# Substitutions in a nanobody modelled against a Nocardia carrier domain-containing protein

Target, a carrier domain-containing protein from Nocardia (possibly one domain of it): MTQSTEIDADIRDAMVDIVAGVLELDAAEISWNGDFREDYDADSLQGIQILAALERRFGIIISPERLPEMVTLASTYALVLEALAEAGGGNGAR

Starting nanobody, numbered sequentially along the chain: QVQLQESGGGLVQAGGSLRLSCAASGNSFHKYRTGWYRQAPGKEREFVAAIGRRGKTQYADSVKGRFTISRDNAKNTVYLQMNSLKPEDTAVYYCASRRRTYWGQGTQVTVSS

Predicted starting complex, target first:
Amino acid sequence: MTQSTEIDADIRDAMVDIVAGVLELDAAEISWNGDFREDYDADSLQGIQILAALERRFGIIISPERLPEMVTLASTYALVLEALAEAGGGNGAR
Amino acid sequence: QVQLQESGGGLVQAGGSLRLSCAASGNSFHKYRTGWYRQAPGKEREFVAAIGRRGKTQYADSVKGRFTISRDNAKNTVYLQMNSLKPEDTAVYYCASRRRTYWGQGTQVTVSS
Repeated sequence: MTQSTEIDADIRDAMVDIVAGVLELDAAEISWNGDFREDYDADSLQGIQILAALERRFGIIISPERLPEMVTLASTYALVLEALAEAGGGNGAR
Repeated sequence: QVQLQESGGGLVQAGGSLRLSCAASGNSFHKYRTGWYRQAPGKEREFVAAIGRRGKTQYADSVKGRFTISRDNAKNTVYLQMNSLKPEDTAVYYCASRRRTYWGQGTQVTVSS
């Protein structure tokens, strides 16, 4: 198992911009462990919007079945990394 | 049909304290994130602090350790306790709720050196 102590800043910053944009908040309001639903009032449509924006920005596919795992920037980042690894090793999104 | 009203602003010397209040109409106020924002003359409005529906708080870096946001659900009121005030904190302070759809009229805070 490979662990990294570093978060990819380019991925993080892009994710923050996407999430803040969908939630209509300033990027400064979004914390790494903030709960999208409980802390930022995200609803189901906004969850889908975040997923779609991530797919477009990173050229990845994330199954809608994984939406319940998209709780925070931290958990969403893990999904993005998984999807990036799958895209590099398999069928690309496009 | 939500109305927000800020109060508690005023003139204070640097190093002093103020407590701002944001009172809202409606039974569901505590179910939504409420934030404080501020705007100094000639500058864009900026985030100060927010409290989520579970009570989790977040602060702008410039105010961490000096400001505390809290909520009293029984009174439908959110507070911003501002300590160790600096002249740079001079601004009109606004509260906003639910995706910044509802805004108060603002309360002036002036910190003299």

None of these binders was made or assayed; all structures and effects on binding are predictions.

Round 1. Y32N/R33K/R53I/R54N altered CDR1 and CDR2. Y32 had rested against target D41 and R54 against E38, while R53 formed a salt bridge with E38. R33 had paired with target E29, packed against Y40 and made backbone hydrogen bonds with D39 and D41. The predicted effect was strongly negative. No reliable pose emerged, possibly because three arginines facing an acidic surface were replaced together.

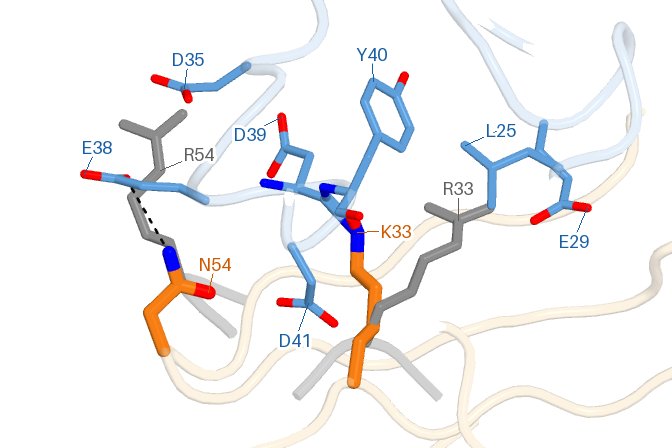
R33K and R54N near target E29, E38 and D39, with old side chains gray, new ones orange and target residues blue. In every panel, a dashed line is a polar contact in that particular model; the text goes by what most predictions agree on, which may be fewer bonds.

Round 2. In R53K/R54G/Q58N/R99N, the first two positions faced target E38. Q58 had hydrogen-bonded to target Y40 and the A28 and E29 backbone, and R99 in CDR3 had engaged D43 and Q46. Predicted binding was essentially unchanged, and the substitutions were dropped. K53 still touched E38, N58 kept the E29 bond, and N99 reached L25 and the Y40 backbone, perhaps offsetting the lost salt bridges.

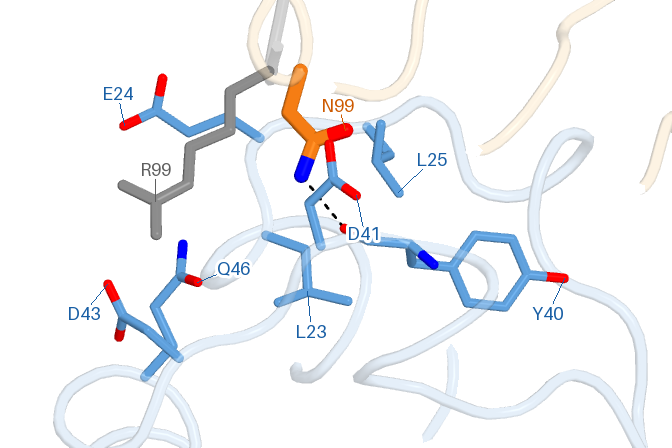
R99N beside target L25, Y40, D43 and Q46.

Round 3. Y32P/R33K/R98Q/R99E replaced two residues near target D41 (Y32 and R98) and the arginines paired with E29 and D43. The variant was predicted to bind far more weakly and had no dependable pose. Proline may have distorted CDR1, and the acidic target may have repelled E99.

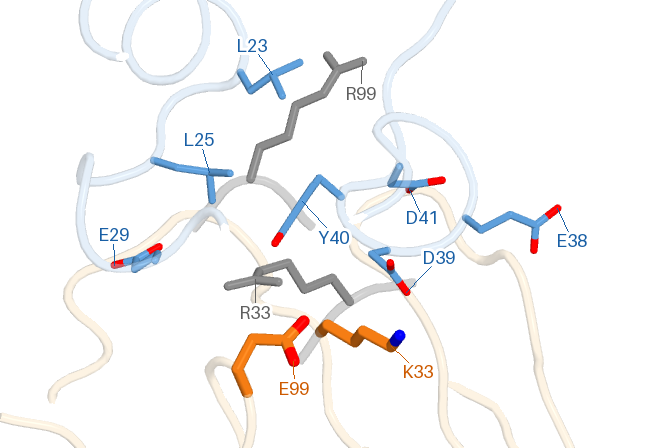
R33K and R99E near target E29, Y40 and D41.

Round 4. G52W/R53A/R54K changed the CDR2 stretch where G52 grazed target E38 and D39 and both arginines contacted E38. The predicted effect was negative and large. The complex could not be modelled with confidence; tryptophan may not have fitted where glycine sat.

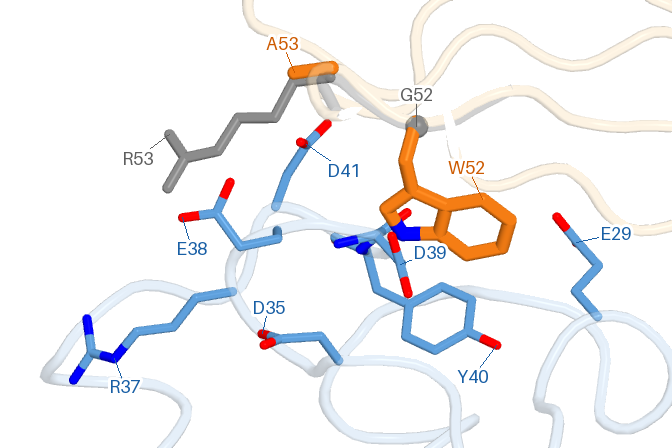
G52W and R53A overlaid on the earlier pose, near target E38 and D39.

Round 5. Y32M/G52E/R99T/R100L involved the sites facing target D41, D39 and D43, along with R100, which had held the E24 backbone, L25 and D26. Much weaker binding was predicted, with no settled pose. Adding an acid while removing two positive charges probably suited this surface poorly.

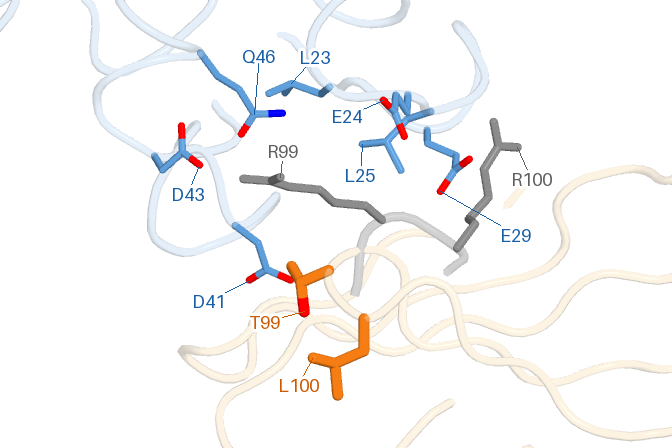
R99T and R100L overlaid on the earlier pose, near target E24, L25 and D43.

Round 6. G52S added a small side chain where glycine had scarcely reached target E38 and D39. The predicted effect was positive, and the variant became the working design. S52 packed against D39, apparently filling a small gap.

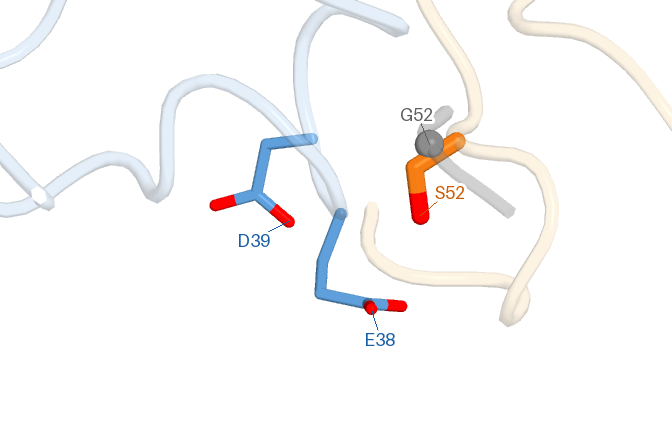
G52S beside target E38 and D39.

Round 7. K56N replaced a CDR2 lysine that formed a salt bridge with target D39. The variant was predicted to bind more tightly and was carried forward. N56 and S52 both hydrogen-bonded to D39, and R53 gained a bond to the target R37 backbone, although R54 lost a salt bridge with E38. Short, neutral donors seemed to suit D39 better than the flexible lysine.

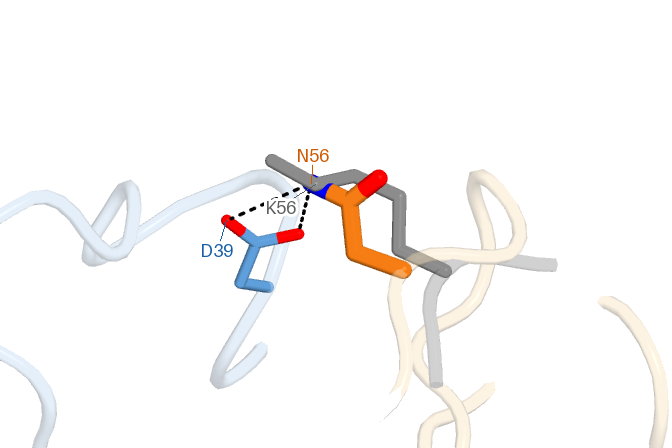
K56N beside target D39.

Round 8. Y32H/S52G/N56S/R98K changed both of those donors to target D39 and two residues at the fringe of D41. A large negative effect was predicted. S56 kept its hydrogen bond, but G52 had almost no contact, and Q58 lost its bonds to target E29 and Y40. Reversing G52S probably contributed, though it was not isolated here.

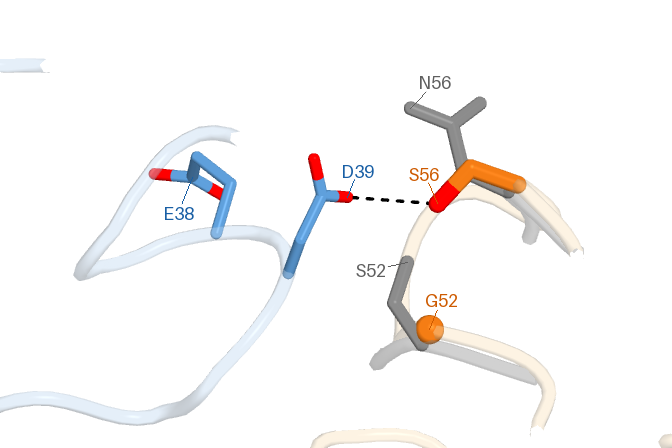
S52G and N56S near target E38 and D39.

Round 9. R33Y/R53S/R54H/N56T replaced the arginines then paired with target E29, E38 and D39, and the asparagine bonded to D39. The variant was predicted to bind more weakly. Y33 hydrogen-bonded to E29, and S53 and H54 to E38, while T56 hardly reached D39. These bonds apparently did not make up for the lost charge pairs.

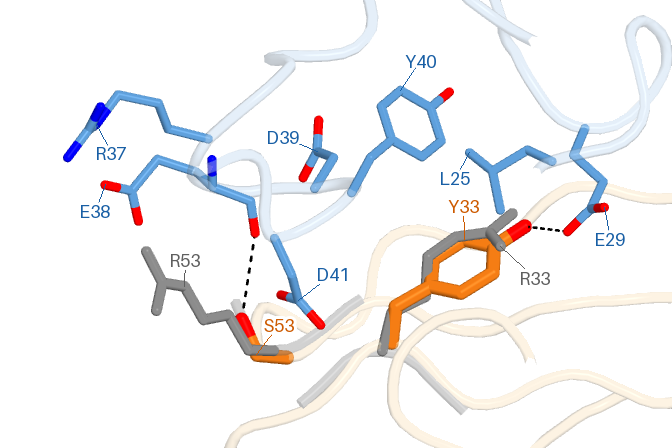
R33Y and R53S near target E29, R37 and E38.

Round 10. R33H/R54Y/R99H removed the salt bridges to target E29 and D39, plus an arginine that now lay against L23, Y40 and D41. The predicted effect was sharply negative, and no trustworthy pose was found. The largely uncharged rings presumably lacked arginine's reach and attraction to acids.

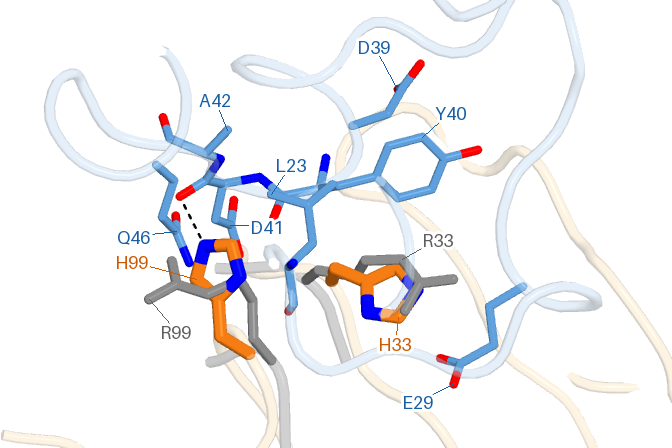
R99H and R33H near target L23, E29, Y40 and D41.

Round 11. R33L/S52F/R98Q/R99E altered the partners of target E29 and D39 and two CDR3 arginines near D41. Predicted binding was far weaker, again without a reliable pose. Lost positive charge and crowding at position 52 were both plausible causes.

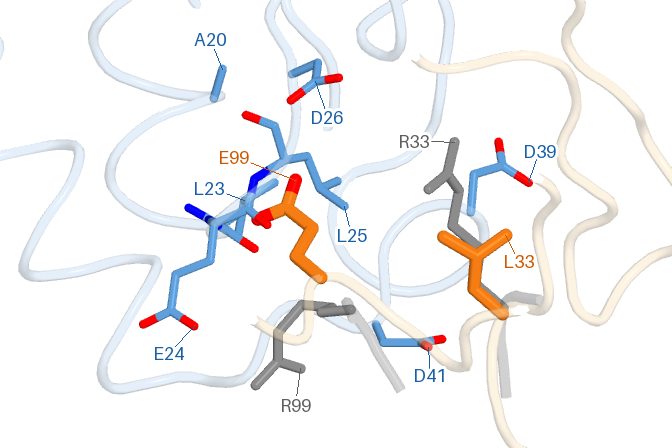
R99E and R33L overlaid on the earlier pose, near target L25, D39 and D41.

Round 12. R53K/Q58N/R99N/R100H revisited three substitutions from round 2 and added one at R100, which had formed salt bridges with target D26 and E29. R53 had contacted target R37 and E38, Q58 had bonded to E29 and Y40, and R99 had lain against L23, Y40 and D41. The predicted effect was positive, and all four were kept. K53, N58 and N99 made the contacts seen in round 2, while H100 packed against E24 and L25 and hydrogen-bonded to E29 and the E24 backbone. K53 may also have eased repulsion from target R37. The different outcome could reflect H100, the retained R54 or the earlier CDR2 changes.

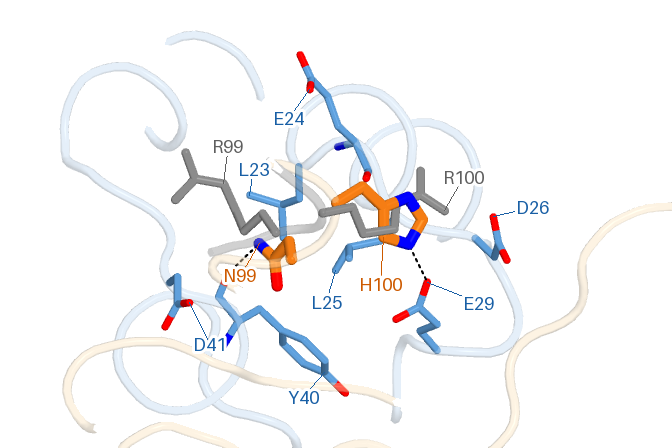
R99N and R100H beside target E24, L25, E29 and Y40.

Round 13. S28I/T34S/R98K changed two CDR1 residues without steady target contact and one that only brushed target D41. Tighter binding was predicted, making this the working design. The new residues added no contacts, and R33 and H100 each lost one, so the contacts did not explain the gain.

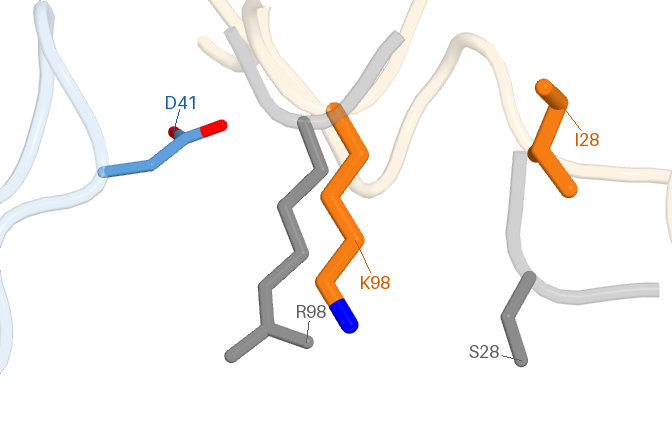
R98K and S28I, with target D41.

Round 14. N99V replaced the asparagine that packed against target L25 and hydrogen-bonded to the Y40 backbone. The variant was predicted to bind much more weakly. V99 touched E24 instead, and contacts shifted across the interface, with S52 losing its bond to D39. Valine's side chain cannot hydrogen-bond, which suggested that N99 had helped position the binder.

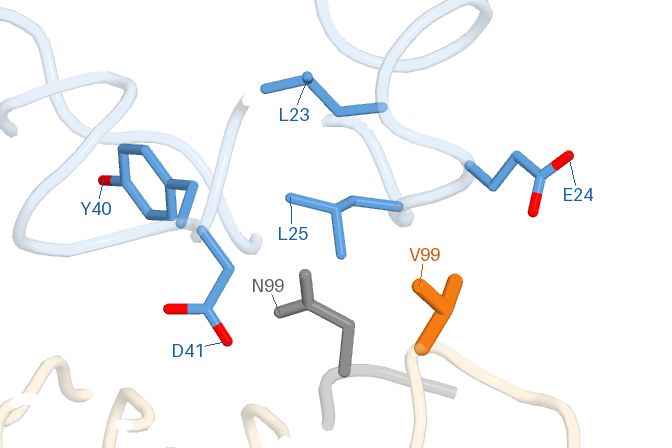
N99V near target E24, L25 and Y40.

Round 15. R33Q removed the arginine that paired with target E29, lay against Y40 and bonded through its backbone to D41. The predicted effect was strongly negative. Of these contacts, Q33 kept only Y40, probably because it was too short and lacked the charge to hold E29.

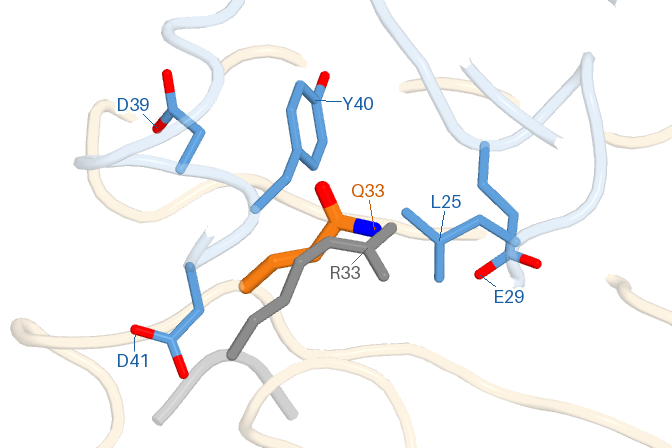
R33Q near target E29, Y40 and D41.

Round 16. K31L changed a CDR1 residue that had no lasting contact with the target. The predicted effect was negligible, and lysine was retained. L31 likewise stayed clear of the target.

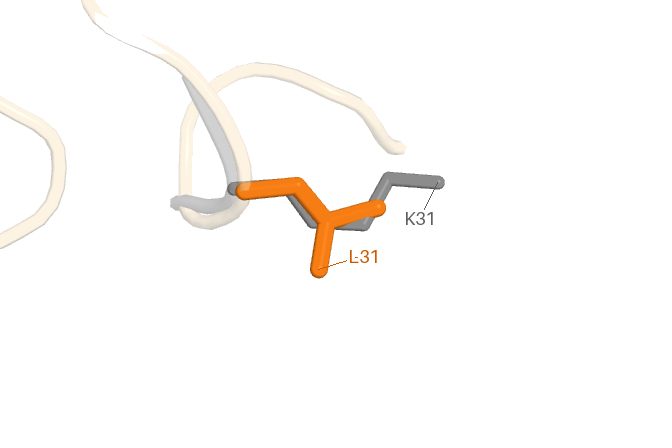
K31L, with no target residue close enough to be drawn.

Round 17. R33N again altered the residue spanning target E29, Y40 and D41. Binding was predicted to be far weaker. N33 kept the backbone bond to D41 and touched D39, but lost E29 and Y40. As with glutamine, the missing salt bridge was a likely cause.

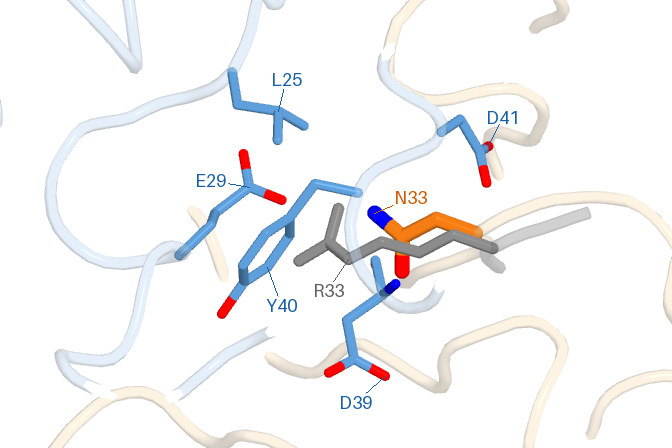
R33N near target E29, D39, Y40 and D41.

Round 18. Y32K/N58P/N99I replaced a tyrosine at the edge of target D41 and the asparagines bonded to the E29 and Y40 backbone. The predicted effect was large and negative. K32 remained marginal, P58 lost contact and I99 kept only L25, while R33 and H100 each lost a contact with E29. Removing two hydrogen-bond donors probably loosened the interface.

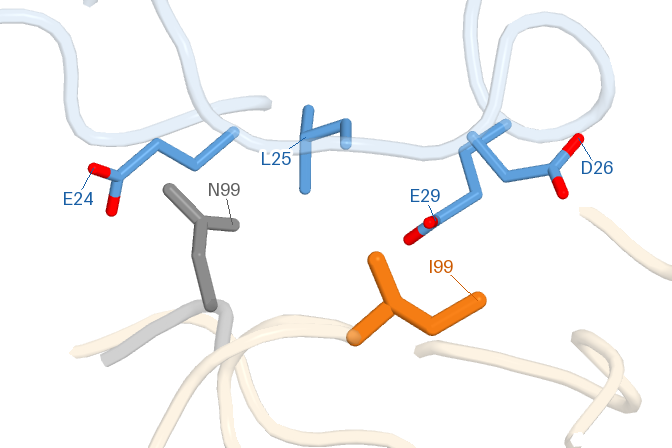
N99I near target L25 and E29, with the old binder overlaid on the new pose.

Round 19. R33L/N56D/N99F changed the polar partners of target E29, D39 and the Y40 backbone. The variant was predicted to bind far more weakly, and no credible pose was obtained. Two polar contacts were probably lost to hydrophobic side chains, and D56 would have faced a like charge.

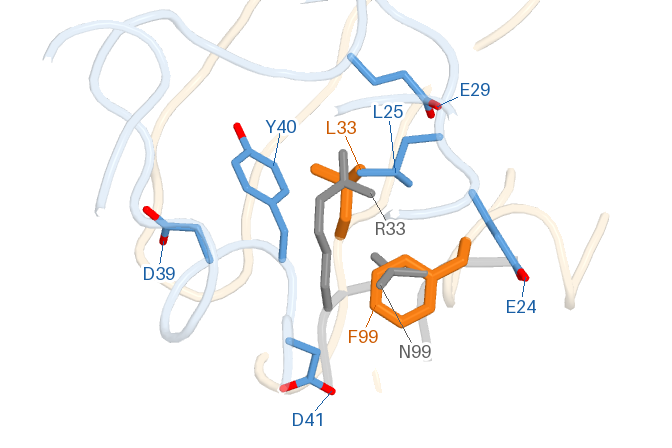
R33L and N99F near target L25, E29 and Y40.

The best design was the working design from round 13. It carried S28I/T34S/G52S/R53K/K56N/Q58N/R98K/R99N/R100H, had a confidently modelled interface and was predicted to bind much more tightly than the starting nanobody.

Final sequence: QVQLQESGGGLVQAGGSLRLSCAASGNIFHKYRSGWYRQAPGKEREFVAAISKRGNTNYADSVKGRFTISRDNAKNTVYLQMNSLKPEDTAVYYCASKNHTYWGQGTQVTVSS

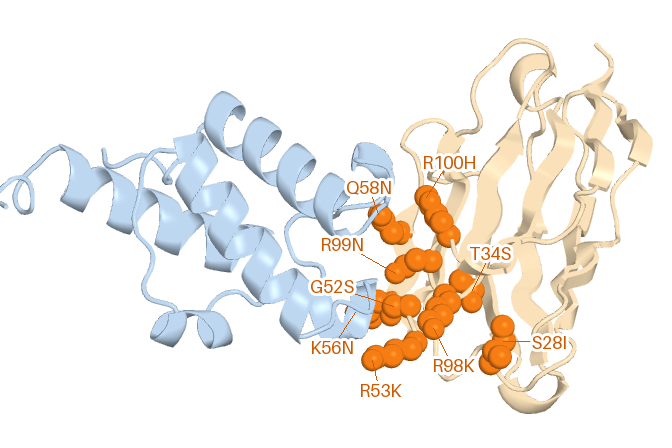
The final complex, with the target pale blue, the binder pale orange and side chains that differ from the start as orange spheres.

The predictions favored a binder that met this acidic surface with a few well-placed positive charges and several short hydrogen-bond donors. Arginine at position 33, pairing with target E29 and lying against Y40, was the clearest preference: every variant lacking it was predicted to bind more weakly. Framework Y37 and F47, never varied, also contacted E29, as did N58 and H100. Around target D39, the models favored small polar residues at 52 and 56, with K53 and R54 alongside at E38. In CDR3, they favored asparagine at 99 for target L25 and the Y40 backbone, and accepted histidine at 100.

The predictions argued against shortening or neutralizing R33 and against a hydrophobic residue at 99. Bulk at 52, proline at 32 or 58 and added acids at 52, 56 or 99 also appeared unfavorable, although these were seen only in combinations. Positive charge was not needed everywhere, since predicted binding improved when K56 was replaced alone and when R99 and R100 were replaced as part of a group.